The target was a ChrR-like cupin domain-containing protein from Ramlibacter.

Target sequence: MILHHPDEDLLLSMAAGRLPAGQALVVAVHLDSCPQCRTLLRSLEAVGGTMLDCLEPQPLLPEALACTLQRIAGVEQRARLLRPTPSPAPVGPPLPEGVTWPASLRGSRTTRWYWMGPGRRFARVQLPHEPGESLLLLSMAAGRSLPAHGHHQLELTQVLCGALEAGGQVFGRGDFMAADQEVHHRPVVQPGEECICLTWVKGGLRFDGPIAGAVGGWLGV

Starting minibinder sequence: SKAEELKEFFIDTHIDVMKLILLIAKSGGGYDPEEVKEKMKKINKKMKKLKKLFPEVIEEINKEQ

The predicted pose of the binder on its target:
């Protein structure tokens, strides 16, 4: 059961086509596994379609009008993220048995797993030329954690498998976590299995110690 | 450009409508009728402005052909 979802503002921005590419990609990965959020987003997008229908006084040039409205309504931003220009199959890092590569990440370039300390690995996921943003796949063994940190702006995390605890809440497979400047936490993987998550960060993370800060610099956070 | 102004105004109006729908849905019938009425008045004004702007932008785009 998915218990933690993108907040209302993220889904509204996604529906309106206003969400920047990095955030839209993490939300899209959540939608790959969350029928509840997919249904809600579809309904919110239908509001835009209904509004467009209300704007048409009479159909005079239906083909040109339909094409223009699609560019205005923002539906194309989501379709572009889900149907990228043809590229080689993604060379993503190996995932545990039973975990599938998220459909929304298909066509994204990723690195192999890099070691990040005992029981911790990361892979970079490239975003199209977005300064100040980082998108990472993180793999952490049961009981491992990221060092305690705050956030300069925003962090979005989608759990792909396993579970982690942060701020007194547990985020399992399919759960979505958001952390802003007011949040300081030390995410800890729950017992039983490895946790793999997709983490997007803008503005970087604020680590409590110099060693953790140096590692964060290497990660681009 | 007029097309970009229309796009931004449409997006702002779309967000207002979605927010109102979610406000009503989350209330479970306990919404404040006067708050909803006020928000509807604002949305209706924006929709009227969109109805004026929309044909002008379409005509401008057709002339660029």
């Amino acid at each position: 059961m998915i218990l933690h979802h993108p907040d209302e503002d993220l889904l509204l921005s996604m529906a309106a086509g206003r969400l920047p590419a990095g955030q839209a990609l993490v939300v899209a990965v959540h939608l790959d596994s969350c029928p509840q959020c997919r249904t809600l987003l579809r309904s919110l997008e239908a509001v835009g379609g209904t509004m467009l229908d209300c704007l048409e006084p009479q159909p005079l040039l239906p083909e040109a009008l339909a094409c223009t409205l699609q560019r205005i309504a923002g539906v194309e931003q989501r379709a572009r993220l889900l149907r990228p220009t043809p590229s080689p199959a993604p060379v993503g890092p190996p995932l545990p048995e039973g975990v599938t590569w998220p459909a929304s990440l298909r066509g994204s370039r990723t690195t192999r797993w890099y070691w990040m300390g005992p029981g911790r690995r990361f892979a970079r996921v490239q975003l199209p030329h977005e300064p100040g943003e980082s998108l990472l796949l993180l793999s952490m063994a049961a009981g491992r954690s990221l060092p305690a940190h705050g956030h300069h702006q925003l962090e979005l995390t989608q759990v792909l498998c396993g579970a982690l605890e942060a701020g007194g809440q547990v985020f399992g497979r399919g759960d979505f976590m958001a952390a802003d400047q007011e949040v300081h936490h030390r995410p800890v993987v729950q017992p039983g299995e490895e946790c793999i998550c997709l983490t997007w960060v803008k503005g970087g993370l604020r680590f409590d110690g110099p060693i953790a800060g140096a590692v964060g610099g290497w990660l681009g956070v | 450009s007029k097309a970009e102004e229309l796009k931004e105004f449409f997006i702002d109006t779309h967000i207002d409508v979605m927010k109102l729908i979610l406000l009503i849905a989350k209330s479970g019938g306990g919404y404040d009728p006067e708050e909803v009425k006020e928000k509807m008045k604002k949305i209706n004004k924006k929709m009227k402005k969109l109805k004026k702007l929309f044909p002008e932008v379409i005509e401008e785009i057709n002339k660029e052909q």

All structures were predicted, and every effect on binding was judged from a model's assessment of the interface, not from measurement.

The first variant, with histidine in place of the binder's Phe54, was strongly disfavored by the calculation relative to the starting design, which remained the reference. From the binder's second helix, Phe54 had rested against target Leu55 and Leu65. With histidine, the binder could not be placed reliably, possibly because a more polar ring suited those leucines poorly.

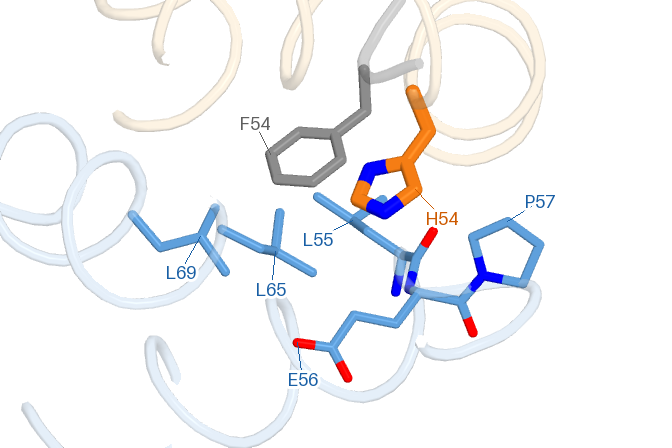
Histidine (orange) in place of Phe54 (gray), overlaid on the earlier pose, with target residues including Leu55 and Leu65 in blue. Here and below, any dashes link polar atoms that lie close in one sampled model; the text follows the consensus of the predictions, so the two can differ.

Glycine in place of Met18, in the binder's first helix, was strongly favored, and this variant became the reference. Methionine had lain against target Leu12, Ala15, Leu44 and Val47, whereas glycine only grazed Leu12 and Val47. Binder His14, Lys26 and Phe54 gained packing against target Ala16, Glu8 and Ile72, respectively, while binder Lys51 lost target Leu55. Although glycine usually destabilizes helices, removing a bulky side chain may have let the surrounding residues settle better.

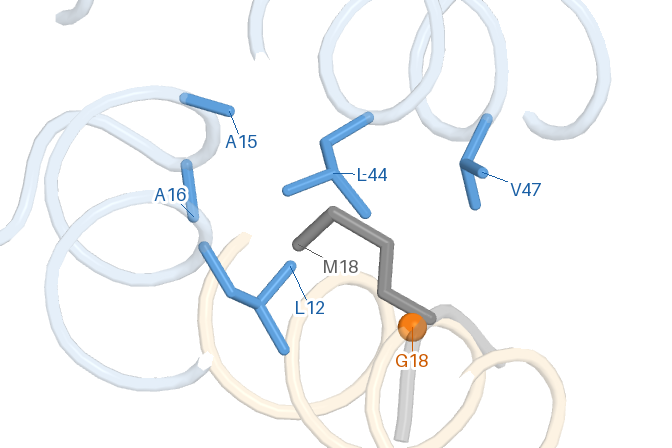
Glycine in place of Met18, with target Leu12, Ala15, Ala16, Leu44 and Val47.

The calculation was indifferent to tyrosine in place of the binder's Glu8, and the reference stood. This first-helix glutamate had formed a salt bridge with target Arg18, while tyrosine found no consistent partner. The bridge appeared dispensable, perhaps because binder Asp12 could also pair with that arginine.

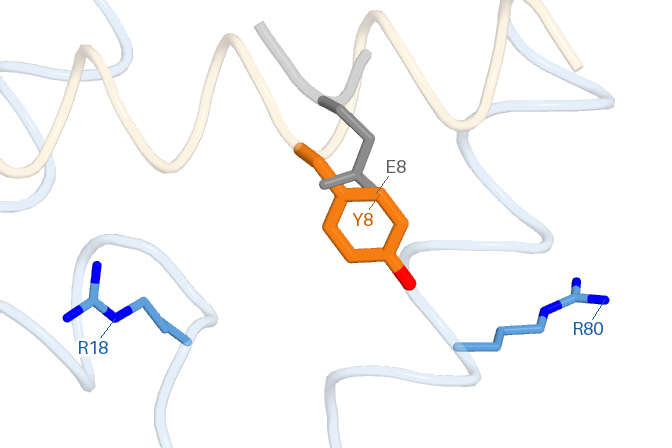
Tyrosine in place of binder Glu8, with target Arg18 and Arg80.

Leucine in place of Ile21 made no appreciable difference and was not kept. Both isomers only brushed target Val47 from the first helix, so their branching probably mattered little. Binder Phe54 lost its contact with target Ile72 at no evident cost.

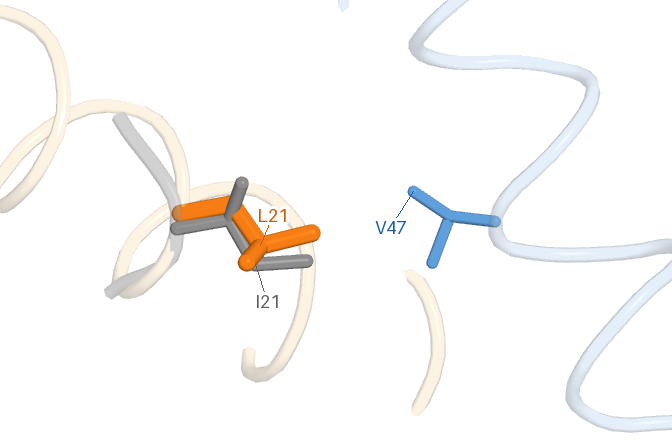
Leucine in place of Ile21, with target Val47.

With isoleucine in place of Phe54, the design came out level with the reference, which was retained. In the reference, the ring met target Leu52, Leu55, Glu56 and Ile72; isoleucine met Leu55 and Gln58. Binder Lys51 regained target Leu55, and binder Ile58 reached target Gln58 and Leu60, while binder Val17 and Leu50 lost target Met51 and Leu55, respectively. A nonpolar side chain apparently served here without being aromatic.

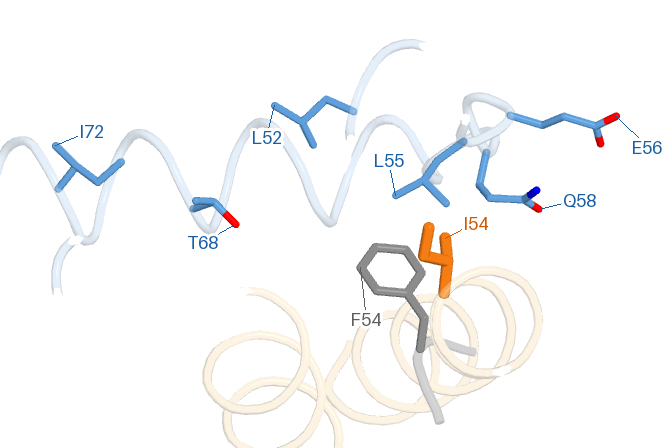
Isoleucine in place of Phe54, with target residues including Leu52, Leu55, Gln58 and Ile72.

Histidine in place of Phe54, now on the Gly18 background, was disfavored and dropped. It touched target Leu55 and Pro57 but gave up Leu52, Glu56 and Ile72, and the binder moved on the target. Since isoleucine had also given up those partners, histidine's polarity seemed the likelier cause.

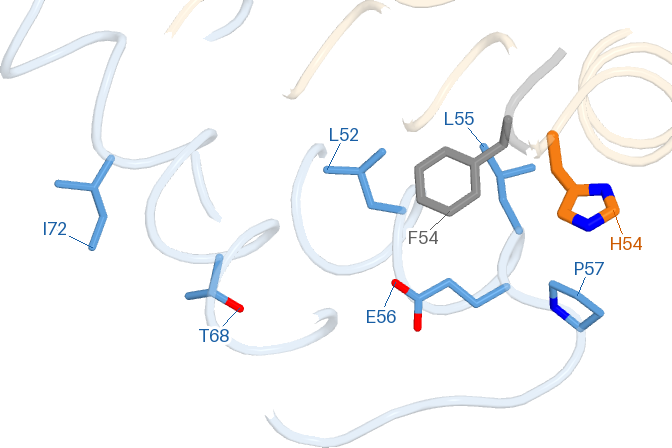
Histidine in place of Phe54, with target residues including Leu55, Glu56 and Pro57.

Tyrosine in place of Phe54 was neither favored nor disfavored, so phenylalanine stayed. Tyrosine held on to target Leu55 and Glu56, though not Leu52 or Ile72. Its ring presumably offered enough nonpolar surface despite the hydroxyl.

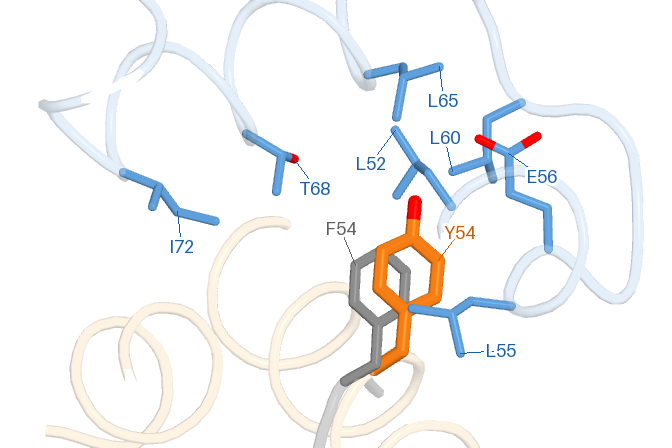
Tyrosine in place of Phe54, with target residues including Leu52, Leu55, Glu56 and Ile72.

The calculation disfavored methionine in place of Leu22, leaving the reference unchanged. This first-helix leucine had sat against target Glu8 and Leu44. Methionine kept Glu8 but traded Leu44 for Leu12, and binder Phe54 lost target Ile72. Compact, branched leucine may have fitted this spot better than a longer, more flexible chain.

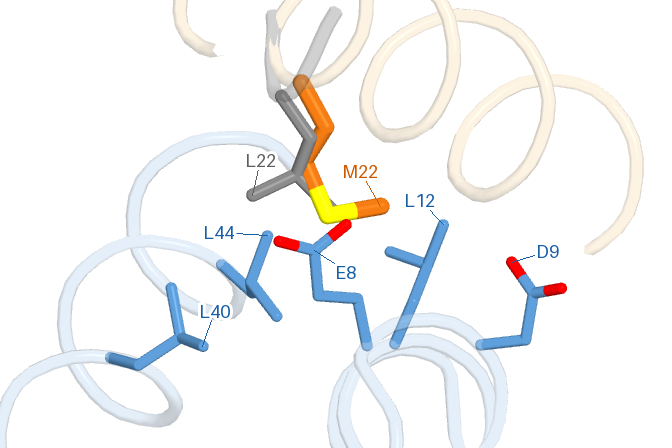
Methionine in place of Leu22, with target Glu8, Asp9, Leu12, Leu40 and Leu44.

Leucine in place of Ile61 left the prediction essentially unchanged and was not adopted. Either residue, late in the second helix, leaned against target Arg71, consistent with their similar size and chemistry. Binder Lys51 picked up target Leu55 without evident benefit.

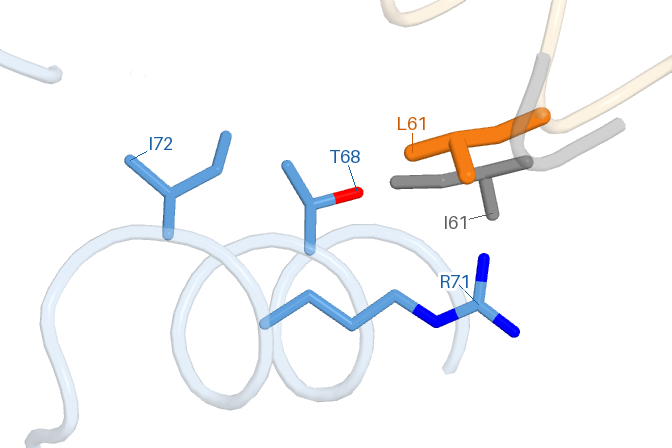
Leucine in place of Ile61, with target Thr68, Arg71 and Ile72.

A variant carrying tryptophan in place of Phe10 was disfavored and set aside. Both rings reached from the first helix to target Gly48, Met51, Leu52 and Leu55. However, binder His14 lost its packing against target Gly48 and its hydrogen bond to that residue's backbone, and binder Val17 lost target Met51. The larger indole may have propped the neighboring helical turns away from the target.

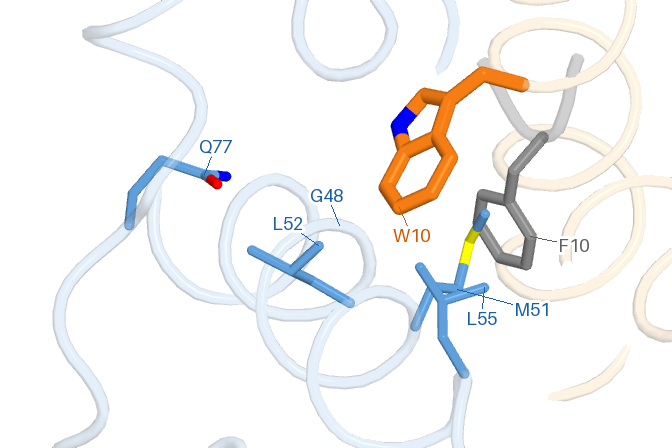
Tryptophan in place of Phe10, with target Gly48, Met51, Leu52, Leu55 and Gln77.

Leucine in place of Gln65 was favored by the calculation and joined Gly18 in a new reference. At the binder's C-terminus, glutamine had only skimmed target Cys67, whereas leucine nestled against Leu61, Ala64 and Cys67. Covering this nonpolar patch plausibly explained the gain, although other contacts also changed. Binder Lys51 gained target Cys54, and binder Phe54 and Pro55 gained target Gln58. Binder Phe10 and Leu50 lost target Leu55, and binder Val17 lost target Met51.

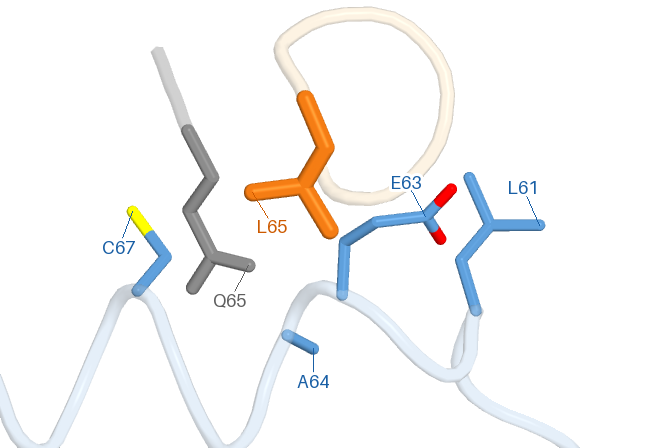
Leucine in place of Gln65, with target Leu61, Glu63, Ala64 and Cys67.

Methionine in place of Leu23 was neutral in the calculation and was not carried forward. Neither side chain engaged the target consistently from this first-helix position.

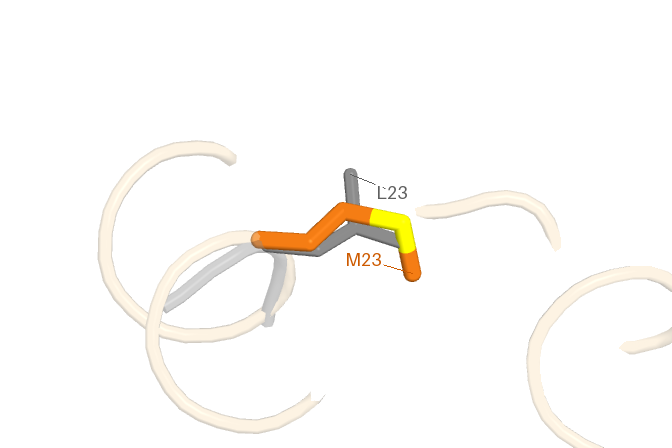
Methionine in place of Leu23, with no target residue near enough to draw.

Valine in place of Pro55 fared about as well as the reference, which stood. Both residues touched target Gln58 from the second helix. New contacts from binder Leu50 to target Leu55 and from binder Leu65 to target Glu63 brought no predicted advantage.

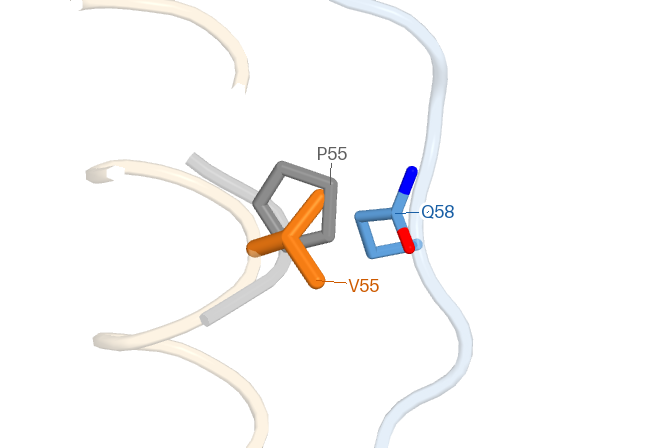
Valine in place of Pro55, with target Gln58.

Arginine in place of Leu22 was strongly disfavored and discarded. It preserved the contacts with target Glu8 and Leu44, added Leu40 and formed a salt bridge with that glutamate, so the local contacts did not explain the result. Farther away, binder Asn62 lost its packing against target Leu60, and binder Leu65 exchanged target Leu61 for Glu63. Confining a long, charged side chain among leucines may have cost more than the bridge returned.

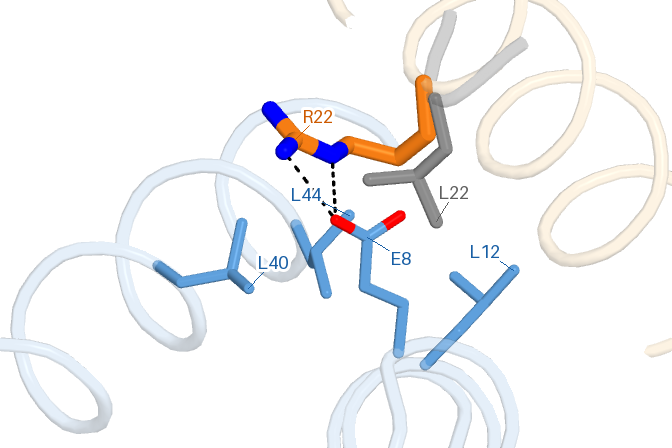
Arginine in place of Leu22, with target Glu8, Leu12, Leu40 and Leu44.

The calculation strongly disfavored lysine in place of Thr13, and threonine was kept. It had lain against target Met51 from the first helix, and with lysine no dependable arrangement of the complex emerged. A long, charged side chain was probably hard to accommodate beside that methionine.

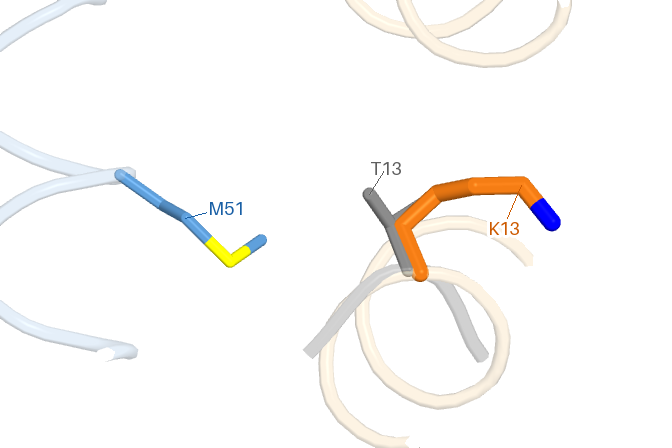
Lysine in place of Thr13, overlaid on the earlier pose, with target Met51.

The best design overall carried glycine in place of Met18 and leucine in place of Gln65. It was strongly favored over the start, and its interface was predicted with confidence.

Final sequence: SKAEELKEFFIDTHIDVGKLILLIAKSGGGYDPEEVKEKMKKINKKMKKLKKLFPEVIEEINKEL

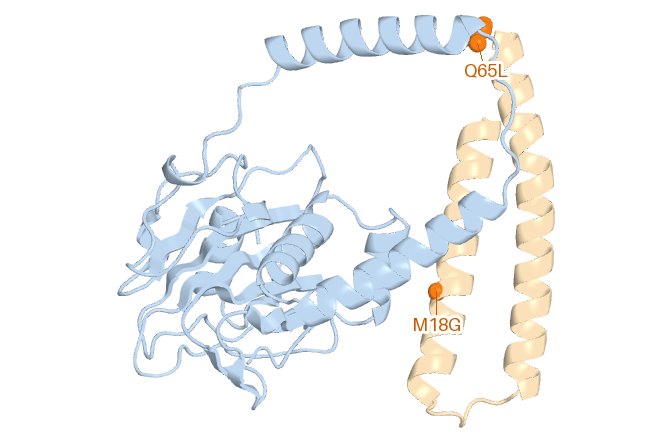
The final complex, with the target pale blue, the binder pale orange and the substituted residues as orange spheres.

Taken together, the predictions favored a binder whose first helix fitted closely against the target, with Phe10 and Thr13 on target Met51 and His14 hydrogen-bonded to the backbone of target Leu44 and Gly48. Binder Asp12 and Lys26 flanked this core with salt bridges to target Arg18 and Glu8, and binder Asn62 bonded to the backbone of target Pro59 and Leu61, although these hydrogen-bonding and bridging residues were never substituted. Among the binder positions tested, the predictions preferred glycine to methionine at 18, leucine at 22, a largely nonpolar side chain at 54 (phenylalanine, isoleucine or tyrosine), and leucine at 65 to cover target Leu61, Ala64 and Cys67. They argued against a larger ring at 10, histidine at 54, methionine at 22 and, especially, a long, positively charged side chain at 13 or 22.